# Shaping a nanobody against a Planctomycetia membrane-associated protein

The target is a membrane-associated protein from Planctomycetia.

Target sequence: MRNEKVELTKVIVVTETQLEDEMLTHFKSLGIKGFTCMSCWGQGHHQVYDEPFIGHSQTRIEIVTTEAIADEIVDYCRQDAYENRAVSAYFELVQVRDPERFV

Starting nanobody, numbered sequentially rather than by an antibody scheme: EVQLLESGGGEVQPGGSLRLSCAASGFTISDYYMSWYRQAPGKQREWVSTINDEGELYYAESVKGRFTISRDNAKNTLYLQMSSLRAEDTAVYYCATYTAYLTPSRRLETKWYWGQGTLVTVKP

The two are predicted to dock like this:
């Protein structure tokens, strides 16, 4: 028997790896139940991250949560202290059958 | 009705101490994440500290070792003990919590609740 689908928000944060721990500490304080981290590389509006050294200096953090908590995460990433840092965040809408695992 | 009422703010010399209180009504604080935030004039609201429903404590790096969050479940009151205060700690301090609810369109949402704030001024 399948539970009905419930809509949640997935927020994706791509950040300099050295910011990961302080960001996750804050996200945990918001009550997120889990996260996924992966090493990544790419190109953004500030600089290119396309070599093993450069690409592995970036971390992609994925969090499935409510829209309100996701908004707080994005607001945190847009704070003035990060204005000149390689930090970006964006949203995806997702559906889950077990919302209690995420919120 | 959910209400949060902060108190305990005031003026203090650098290196001094203050204890902030947040009296909560309309819910049981031990069932929820409870947080302190602060906002200095002209700046964005900044997270300070959180105690979760399991009693785990979280602190912003800028206050770690100087501030202690705690709660008194019998009084339904959240506390922030501040010590070694600095000029940069000058701000309005807010108590905050949140609840979750399912919308008619089957989206799970979070609503934040904020107190009105208490002013802490650390003299230059």
């Amino acid at each position: 028997m399948r539970n009905e689908k419930v809509e949640l928000t997935k927020v994706i944060v791509v950040t300099e790896t050295q910011l990961e721990d302080e960001m996750l500490t804050h996200f945990k304080s918001l009550g997120i139940k889990g996260f996924t981290c992966m090493s990544c590389w790419g190109q953004g509006h500030h600089q290119v991250y396309d070599e093993p050294f450069i690409g592995h200096s970036q971390t992609r953090i994925e969090i499935v949560t409510t829209e309100a908590i996701a908004d707080e995460i994005v607001d945190y990433c847009r704070q003035d202290a990060y204005e000149n840092r390689a930090v970006s965040a964006y949203f995806e809408l997702v559906q889950v059958r077990d919302p209690e695992r995420f919120v | 009705e959910v209400q949060l009422l902060e108190s305990g703010g005031g003026e203090v010399q650098p290196g001094g101490s203050l204890r902030l209180s947040c009296a909560a009504s309309g819910f049981t604080i031990s069932d929820y994440y409870m947080s302190w935030y602060r906002q200095a004039p002209g700046k964005q609201r900044e997270w300070v500290s959180t105690i979760n429903d399991e009693g785990e404590l979280y602190y912003a790096e800028s206050v770690k070792g100087r501030f202690t969050i705690s709660r008194d479940n019998a009084k339904n009151t959240l506390y922030l003990q501040m010590s070694s205060l600095r000029a940069e700690d000058t701000a309005v301090y807010y108590c905050a919590t949140y609840t979750a609810y399912l919308t008619p369109s089957r989206r799970l949402e979070t609503k934040w609740y904020w107190g009105q704030g208490t002013l802490v001024t650390v003299k230059p």

All structures here are predictions, and every outcome is computed from their interfaces rather than measured.

## 1. Y98P, E109Q and W112F

With Y98P, E109Q and W112F in its CDR3 loop, the nanobody ranks far worse than the start. Originally, Tyr98 hydrogen-bonds to the backbone of target Leu30, Trp112 rests against target Leu30 and Glu72, and Glu109 sits near the like-charged target Glu67. The variant cannot be placed reliably. Proline may distort the loop's base, but no single substitution can be blamed.

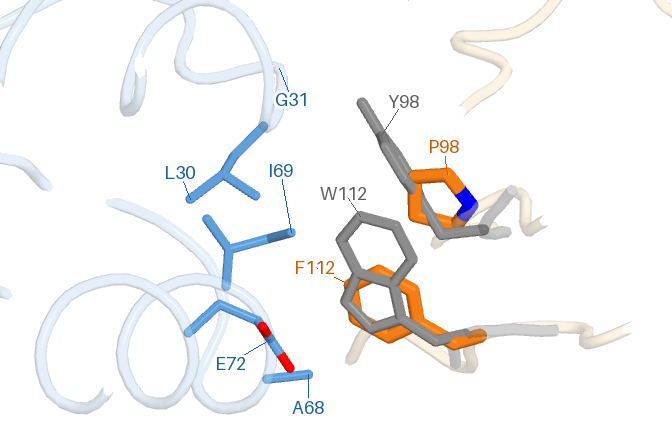
W112F and Y98P near target Leu30, Ile69 and Glu72, with old side chains gray, new ones orange and target residues blue. Each close-up shows one of several predicted models, with close polar atoms joined by dashes; the text follows the consensus of the predictions, so the two can differ.

## 2. W112F

W112F alone leaves the ranking essentially unchanged. The smaller ring keeps target Glu72 and exchanges Leu30 for Ala68 and Ile69, apparently an even trade of nonpolar contacts. It therefore does not explain the previous result by itself. The starting design remains the current lead.

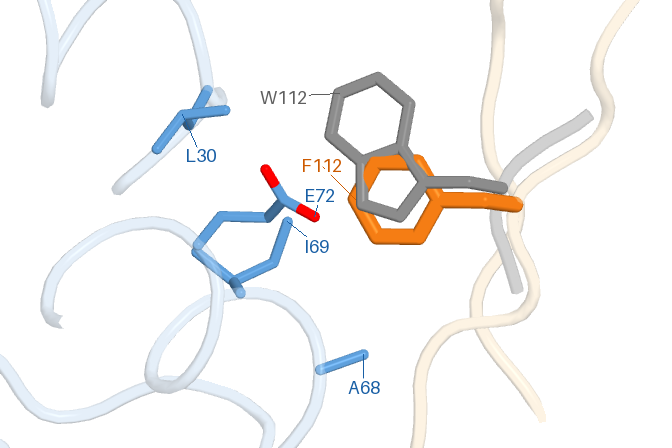
W112F among target Leu30, Ala68, Ile69 and Glu72.

## 3. Y98N, T110V and W112R

The calculation strongly disfavors Y98N, T110V and W112R together. In the current lead, Thr110 hydrogen-bonds to target Thr66 and lies against Ala68 and Ile69. Valine lacks the necessary hydroxyl, while the other substitutions replace aromatic rings beside target Leu30 with polar groups. Either loss could matter, but there is no dependable model of the complex to check.

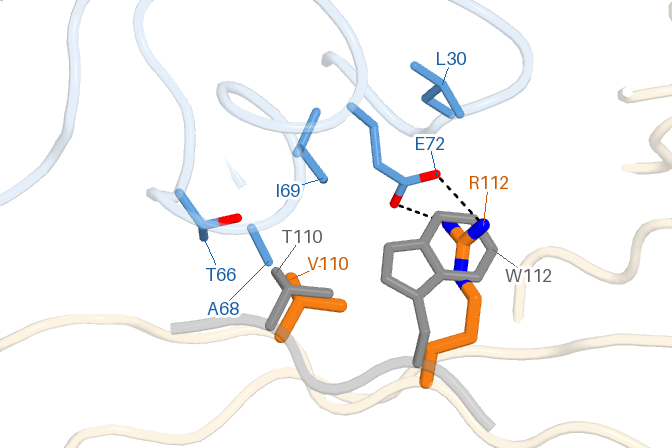
T110V and W112R near target Leu30, Thr66, Ile69 and Glu72.

## 4. Y58F, A100T and R106N

Combining Y58F, A100T and R106N gives a variant that ranks better and becomes the current lead. In CDR2, Phe58 covers target Lys28 and Ser29 as tyrosine did. In CDR3, Thr100 grazes target Thr66, where alanine had no steady partner. Asn106 replaces arginine's salt bridge to target Glu4 with a hydrogen bond and preserves the backbone pairing with target Glu7. These contacts do not reveal the source of the gain.

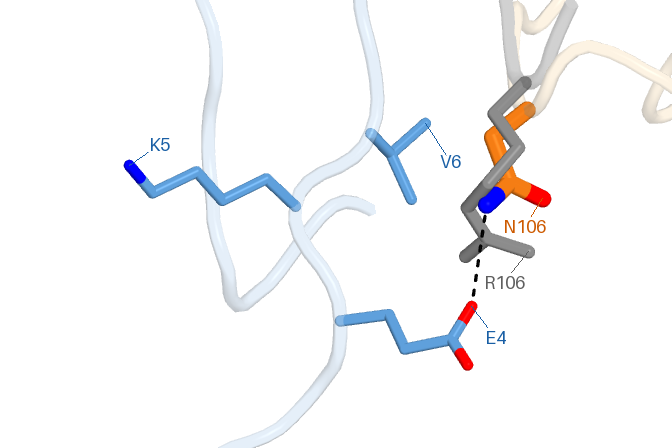
R106N beside target Glu4, Lys5 and Val6.

## 5. Y33I, Y98T and N106R

The predicted effect of Y33I, Y98T and N106R is roughly neutral, so the current lead stays. In CDR1, Tyr33 spans target Ser29, Leu30 and Gly31, whereas isoleucine reaches only Gly31. Thr98 loses steady contact altogether. Meanwhile, Arg106 regains its salt bridge to target Glu4, and binder Thr50 adds a hydrogen bond to the backbone of target Ser29. Gains and losses may cancel.

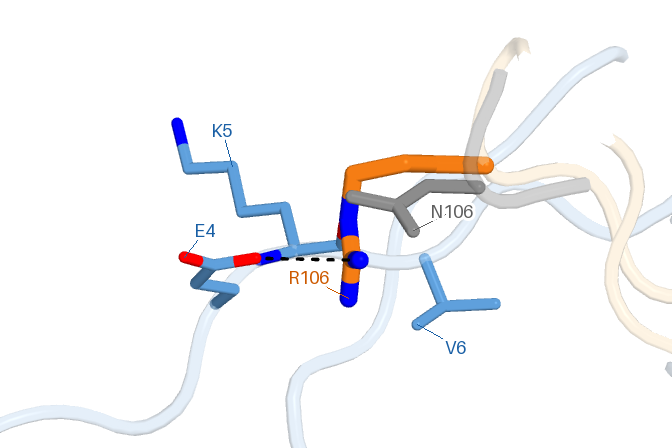
N106R next to target Glu4, Lys5 and Val6.

## 6. T50L

T50L, a single substitution in CDR2, ranks far worse. Threonine sits against Ser29 on a target helix, and with leucine no trustworthy binding arrangement emerges. A likely reading is that this spot cannot accommodate a larger, wholly nonpolar side chain.

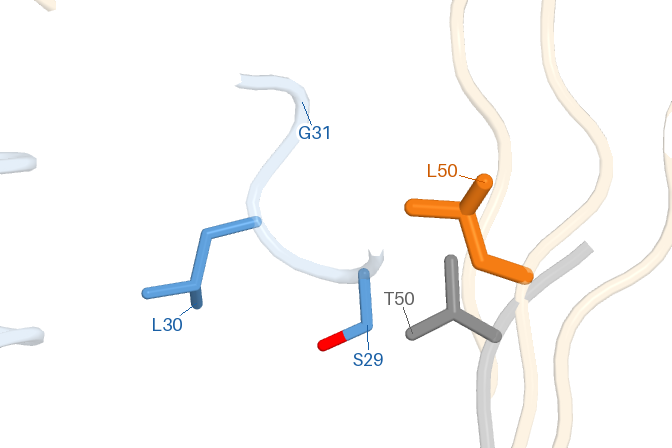
T50L facing target Ser29, Leu30 and Gly31.

## 7. Y98P, N106R and E109S

Y98P, N106R and E109S have a strongly negative predicted effect. The current lead's Tyr98 touches target Leu30 and Ile69, while Glu109 only skims target Thr66; the variant's contacts are uncertain. Arg106 has already been tolerated, so suspicion falls mainly on proline, which removes the aromatic ring and constrains the backbone, though it is not tested alone.

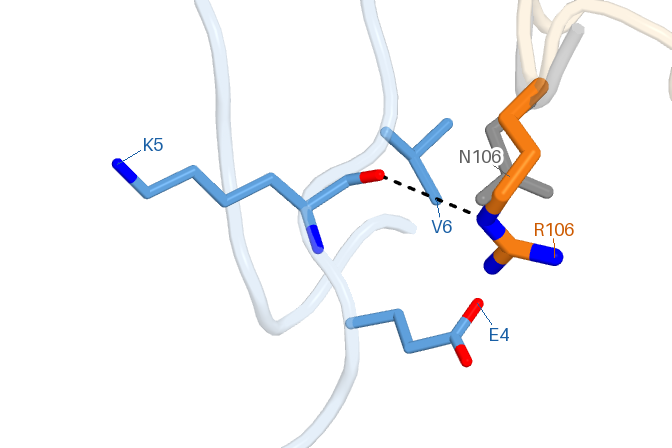
N106R with target Glu4, Lys5 and Val6.

## 8. F58Y, Y98S and W112P

The variant carrying F58Y, Y98S and W112P is heavily disfavored. Tyr58 simply restores the starting residue beside target Lys28 and Ser29. The other substitutions remove both CDR3 aromatics from target Leu30 and Ile69. Losing that hydrophobic cover, or bending the loop with proline, could explain why the nanobody finds no convincing position.

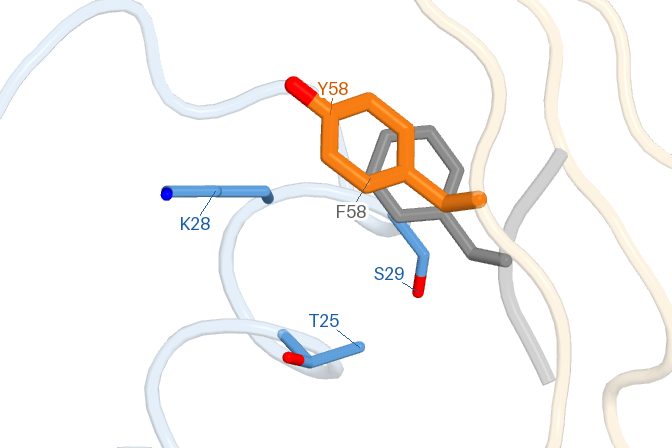
F58Y alongside target Thr25, Lys28 and Ser29.

## 9. Y98F

Y98F is favored by the calculation and carried forward. Phenylalanine stays against target Leu30 but gives up tyrosine's hydrogen bond to that residue's backbone, along with contact to target Ile69. The hydroxyl thus appears dispensable. Lost contacts do not explain a gain, though burying a polar group can cost more than its hydrogen bond repays.

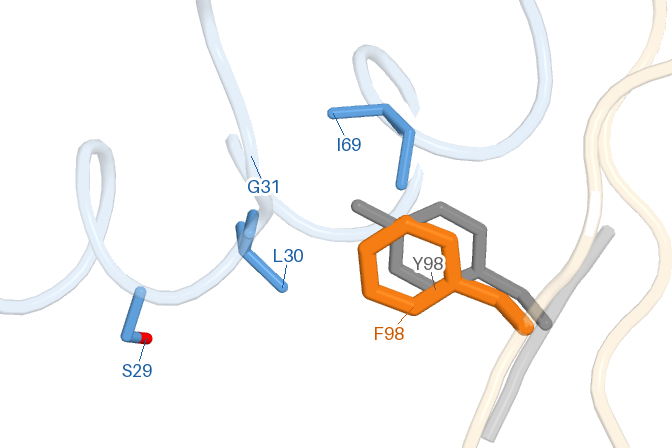
Y98F near target Ser29, Leu30, Gly31 and Ile69.

## 10. W112F

Made in the current lead, W112F ranks better and is kept. Tryptophan touches target Leu30, Ile69 and Glu72, while phenylalanine settles on the nonpolar Ala68 and Ile69. Binder Arg107 also gains a salt bridge to target Glu67, and Thr110 fits against target Thr66. The same substitution was neutral in variant 2, so its value seems to depend on context, perhaps on Phe98.

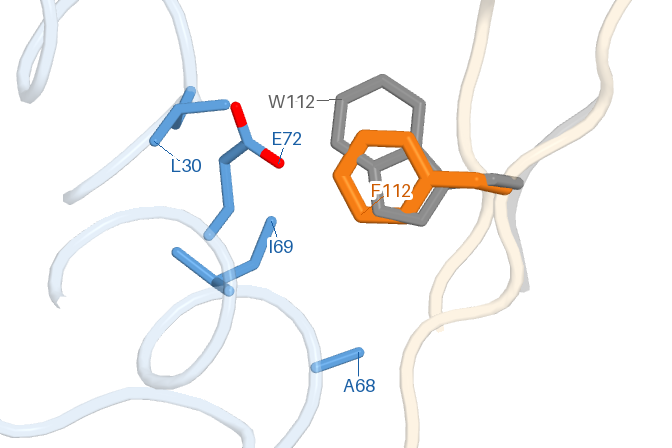
W112F beside target Leu30, Ala68, Ile69 and Glu72.

## 11. T50Q, R107L and T110N

Together, T50Q, R107L and T110N rank far worse. Leucine cannot reproduce Arg107's salt bridges to target Glu7 and Glu67. Asparagine reshapes the side chain facing target Thr66 and Ile69, and glutamine adds bulk beside target Ser29, as T50L did. With no reliable placement for the variant, each remains a possible cause.

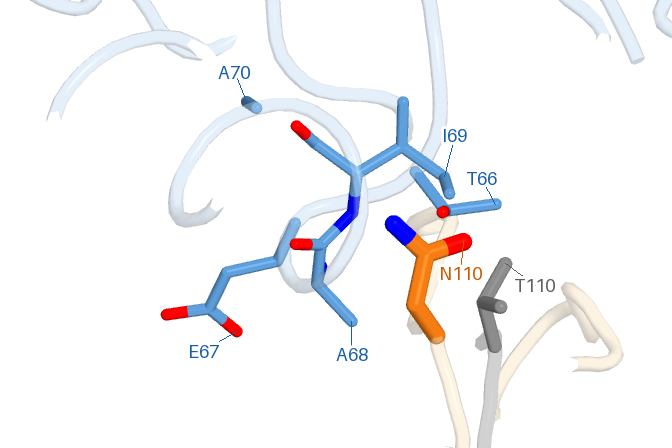
T110N, with the variant laid onto the earlier design's pose, near target Thr66, Ala68 and Ile69.

## 12. N106S, L108R and T110R

For N106S, L108R and T110R, the predicted effect is sharply negative. In the current lead, Asn106 hydrogen-bonds to target Glu4 and the Lys5 backbone, and Leu108 nestles among target Val6, Leu8, Pro99 and Val103. Thr110 bonds to target Thr66, where a long arginine might not fit. The new complex is too uncertain to separate these effects.

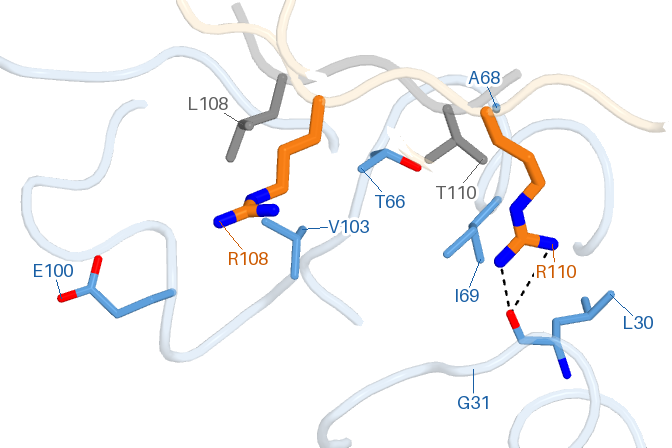
L108R and T110R with target Thr66, Ile69, Glu100 and Val103.

## 13. T100L

The calculation strongly disfavors T100L. Threonine only brushes target Thr66, whereas leucine makes contact with target Val103. Elsewhere, binder Arg107 loses its salt bridge to target Glu7, and Thr110 loses its close fit with target Thr66. The added bulk may shift CDR3, gaining a hydrophobic contact at its neighbors' expense.

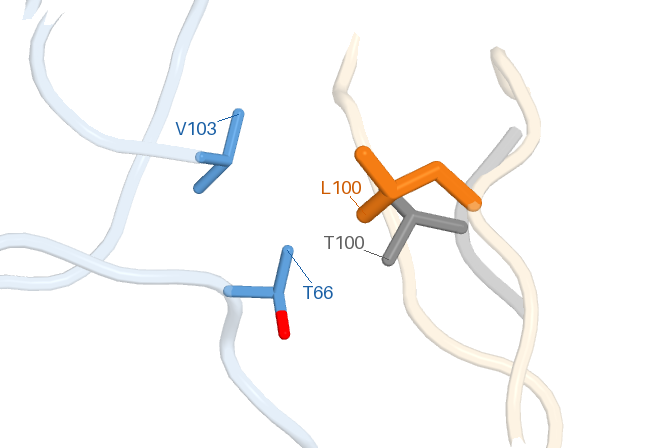
T100L near target Thr66 and Val103.

## 14. Y33T

With Y33T, the nanobody ranks worse. Tyrosine lies across target Ser29 and Gly31, while the shorter threonine scarcely reaches Ser29. A new hydrogen bond from framework Gln44 to the backbone of target Asp80 apparently does not compensate. Position 33 seems to need enough reach to cover the end of this helix.

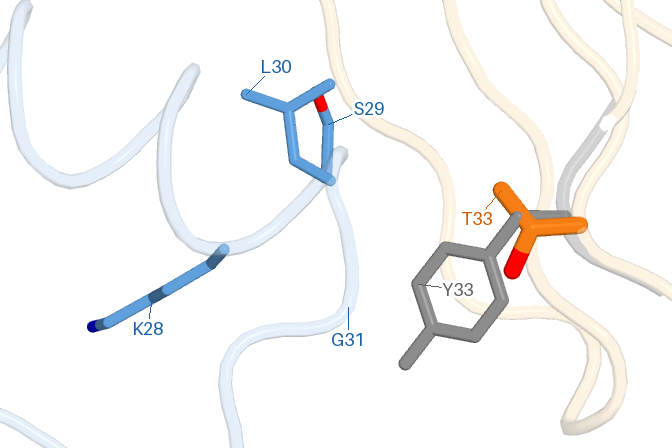
Y33T opposite target Lys28, Ser29, Leu30 and Gly31.

## 15. M34V, L102N and L108R

M34V, L102N and L108R have a positive predicted effect, and all three enter the current lead. Arg108 gives up leucine's contacts with target Val6 and Leu8 but keeps Pro99 and Val103. It adds a salt bridge to target Glu100 and a hydrogen bond to the Val103 backbone. Asn102 also bonds to Glu100, where leucine had no steady partner. Binder residue 34 makes no steady contact in either form.

Arginine's nonpolar stem and charged tip plausibly suit this mixed surface, although the credit cannot be divided. Its presence in variant 12 shows why a poor combination need not rule out each member.

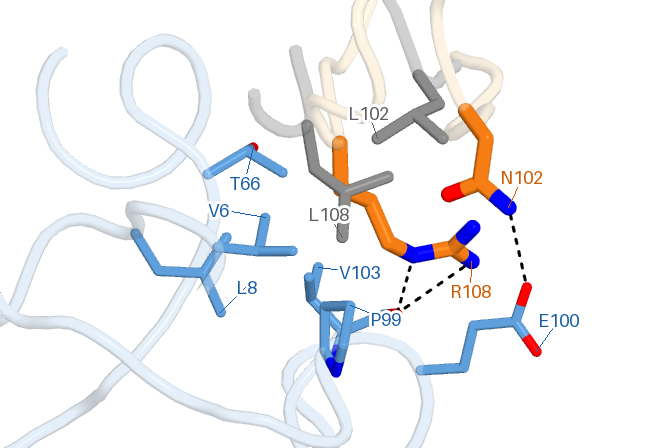
L108R and L102N around target Pro99, Glu100 and Val103.

## 16. F58Q, T100H and N106Y

The combination of F58Q, T100H and N106Y is disfavored. Gln58 retains phenylalanine's contacts with target Thr25, Lys28 and Ser29 and adds a hydrogen bond to the Ser29 backbone. His100 touches target Val103 as threonine did. Tyr106 turns a marginal position into one that meets target Glu4 and pairs with the Glu7 backbone. The contacts look richer, so they do not explain the decline.

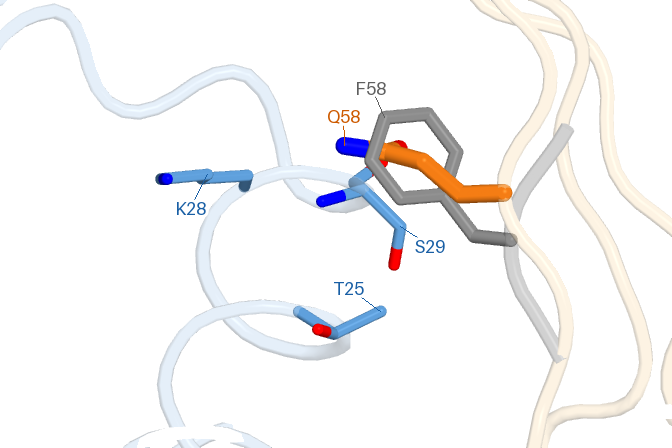
F58Q against target Thr25, Lys28 and Ser29.

## 17. F112M

F112M ranks worse than the current lead. Phe112 now bridges target Leu30, Ala68, Ile69 and Glu72, while methionine makes only glancing contact with Ile69. Binder Arg108 also loses its hydrogen bond to target Val103. Hydrophobicity alone seems insufficient here: a rigid, flat ring probably fills the space better than a flexible chain.

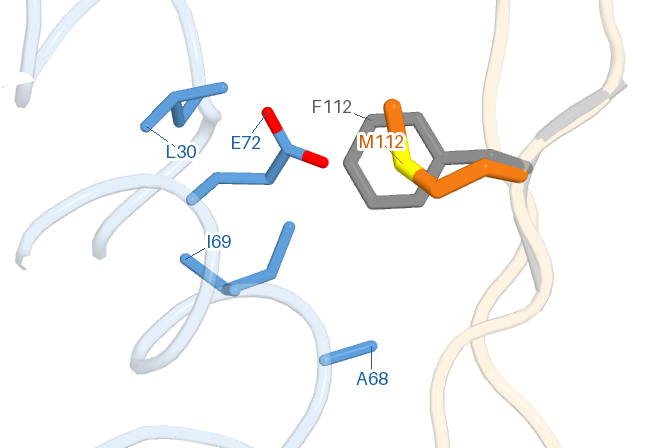
F112M among target Leu30, Ala68, Ile69 and Glu72.

## 18. N106R

N106R makes little difference to the ranking and is not adopted. Asparagine and arginine both merely skim target Glu4 and Val6, and the earlier salt bridge does not return. In this version of the loop, position 106 appears peripheral.

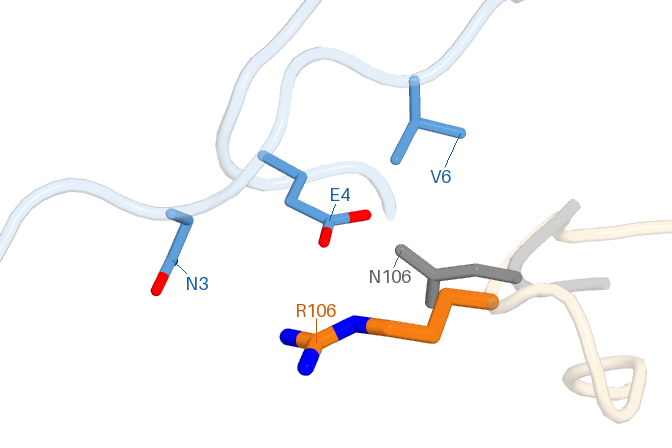
N106R near target Asn3, Glu4 and Val6.

## The resulting design

The best design overall is variant 15, which ranks far better than the start. It carries M34V, Y58F, Y98F, A100T, L102N, R106N, L108R and W112F, and its interface is predicted with confidence.

Final sequence: EVQLLESGGGEVQPGGSLRLSCAASGFTISDYYVSWYRQAPGKQREWVSTINDEGELFYAESVKGRFTISRDNAKNTLYLQMSSLRAEDTAVYYCATFTTYNTPSNRRETKFYWGQGTLVTVKP

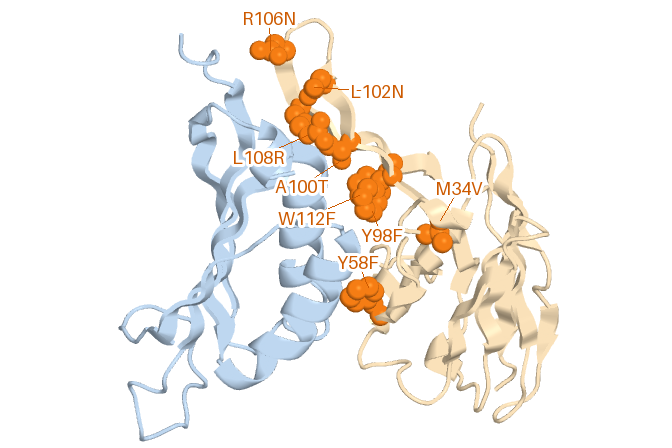
The final complex, with the target pale blue, the binder pale orange and side chains that differ from the start as orange spheres.

## What this target wants from a binder

The predictions favor aromatic cover over two target helices. Binder Tyr33, Trp47, Phe58 and Phe98 line the target stretch from Thr25 to Gly31, with the compact Thr50 against Ser29. Phe112 links target Leu30 to the helix bearing Ala68, Ile69 and Glu72. Single substitutions support phenylalanine at 98 and, in a suitable background, at 112.

Around this core, the favored design places polar partners: Thr110 for target Thr66, framework Arg45 for target Glu72, and Asn102 and Arg108 for target Glu100. Position 106 accepts either asparagine or arginine.

The predictions argue against leucine at 50 or 100, threonine at 33 and methionine at 112. Proline at 98 or 112 and replacements for Thr110 also look risky, though that evidence comes only from combinations. Overall, the calculation appears to favor well-fitted rings and compact neighbors over simply adding hydrogen bonds.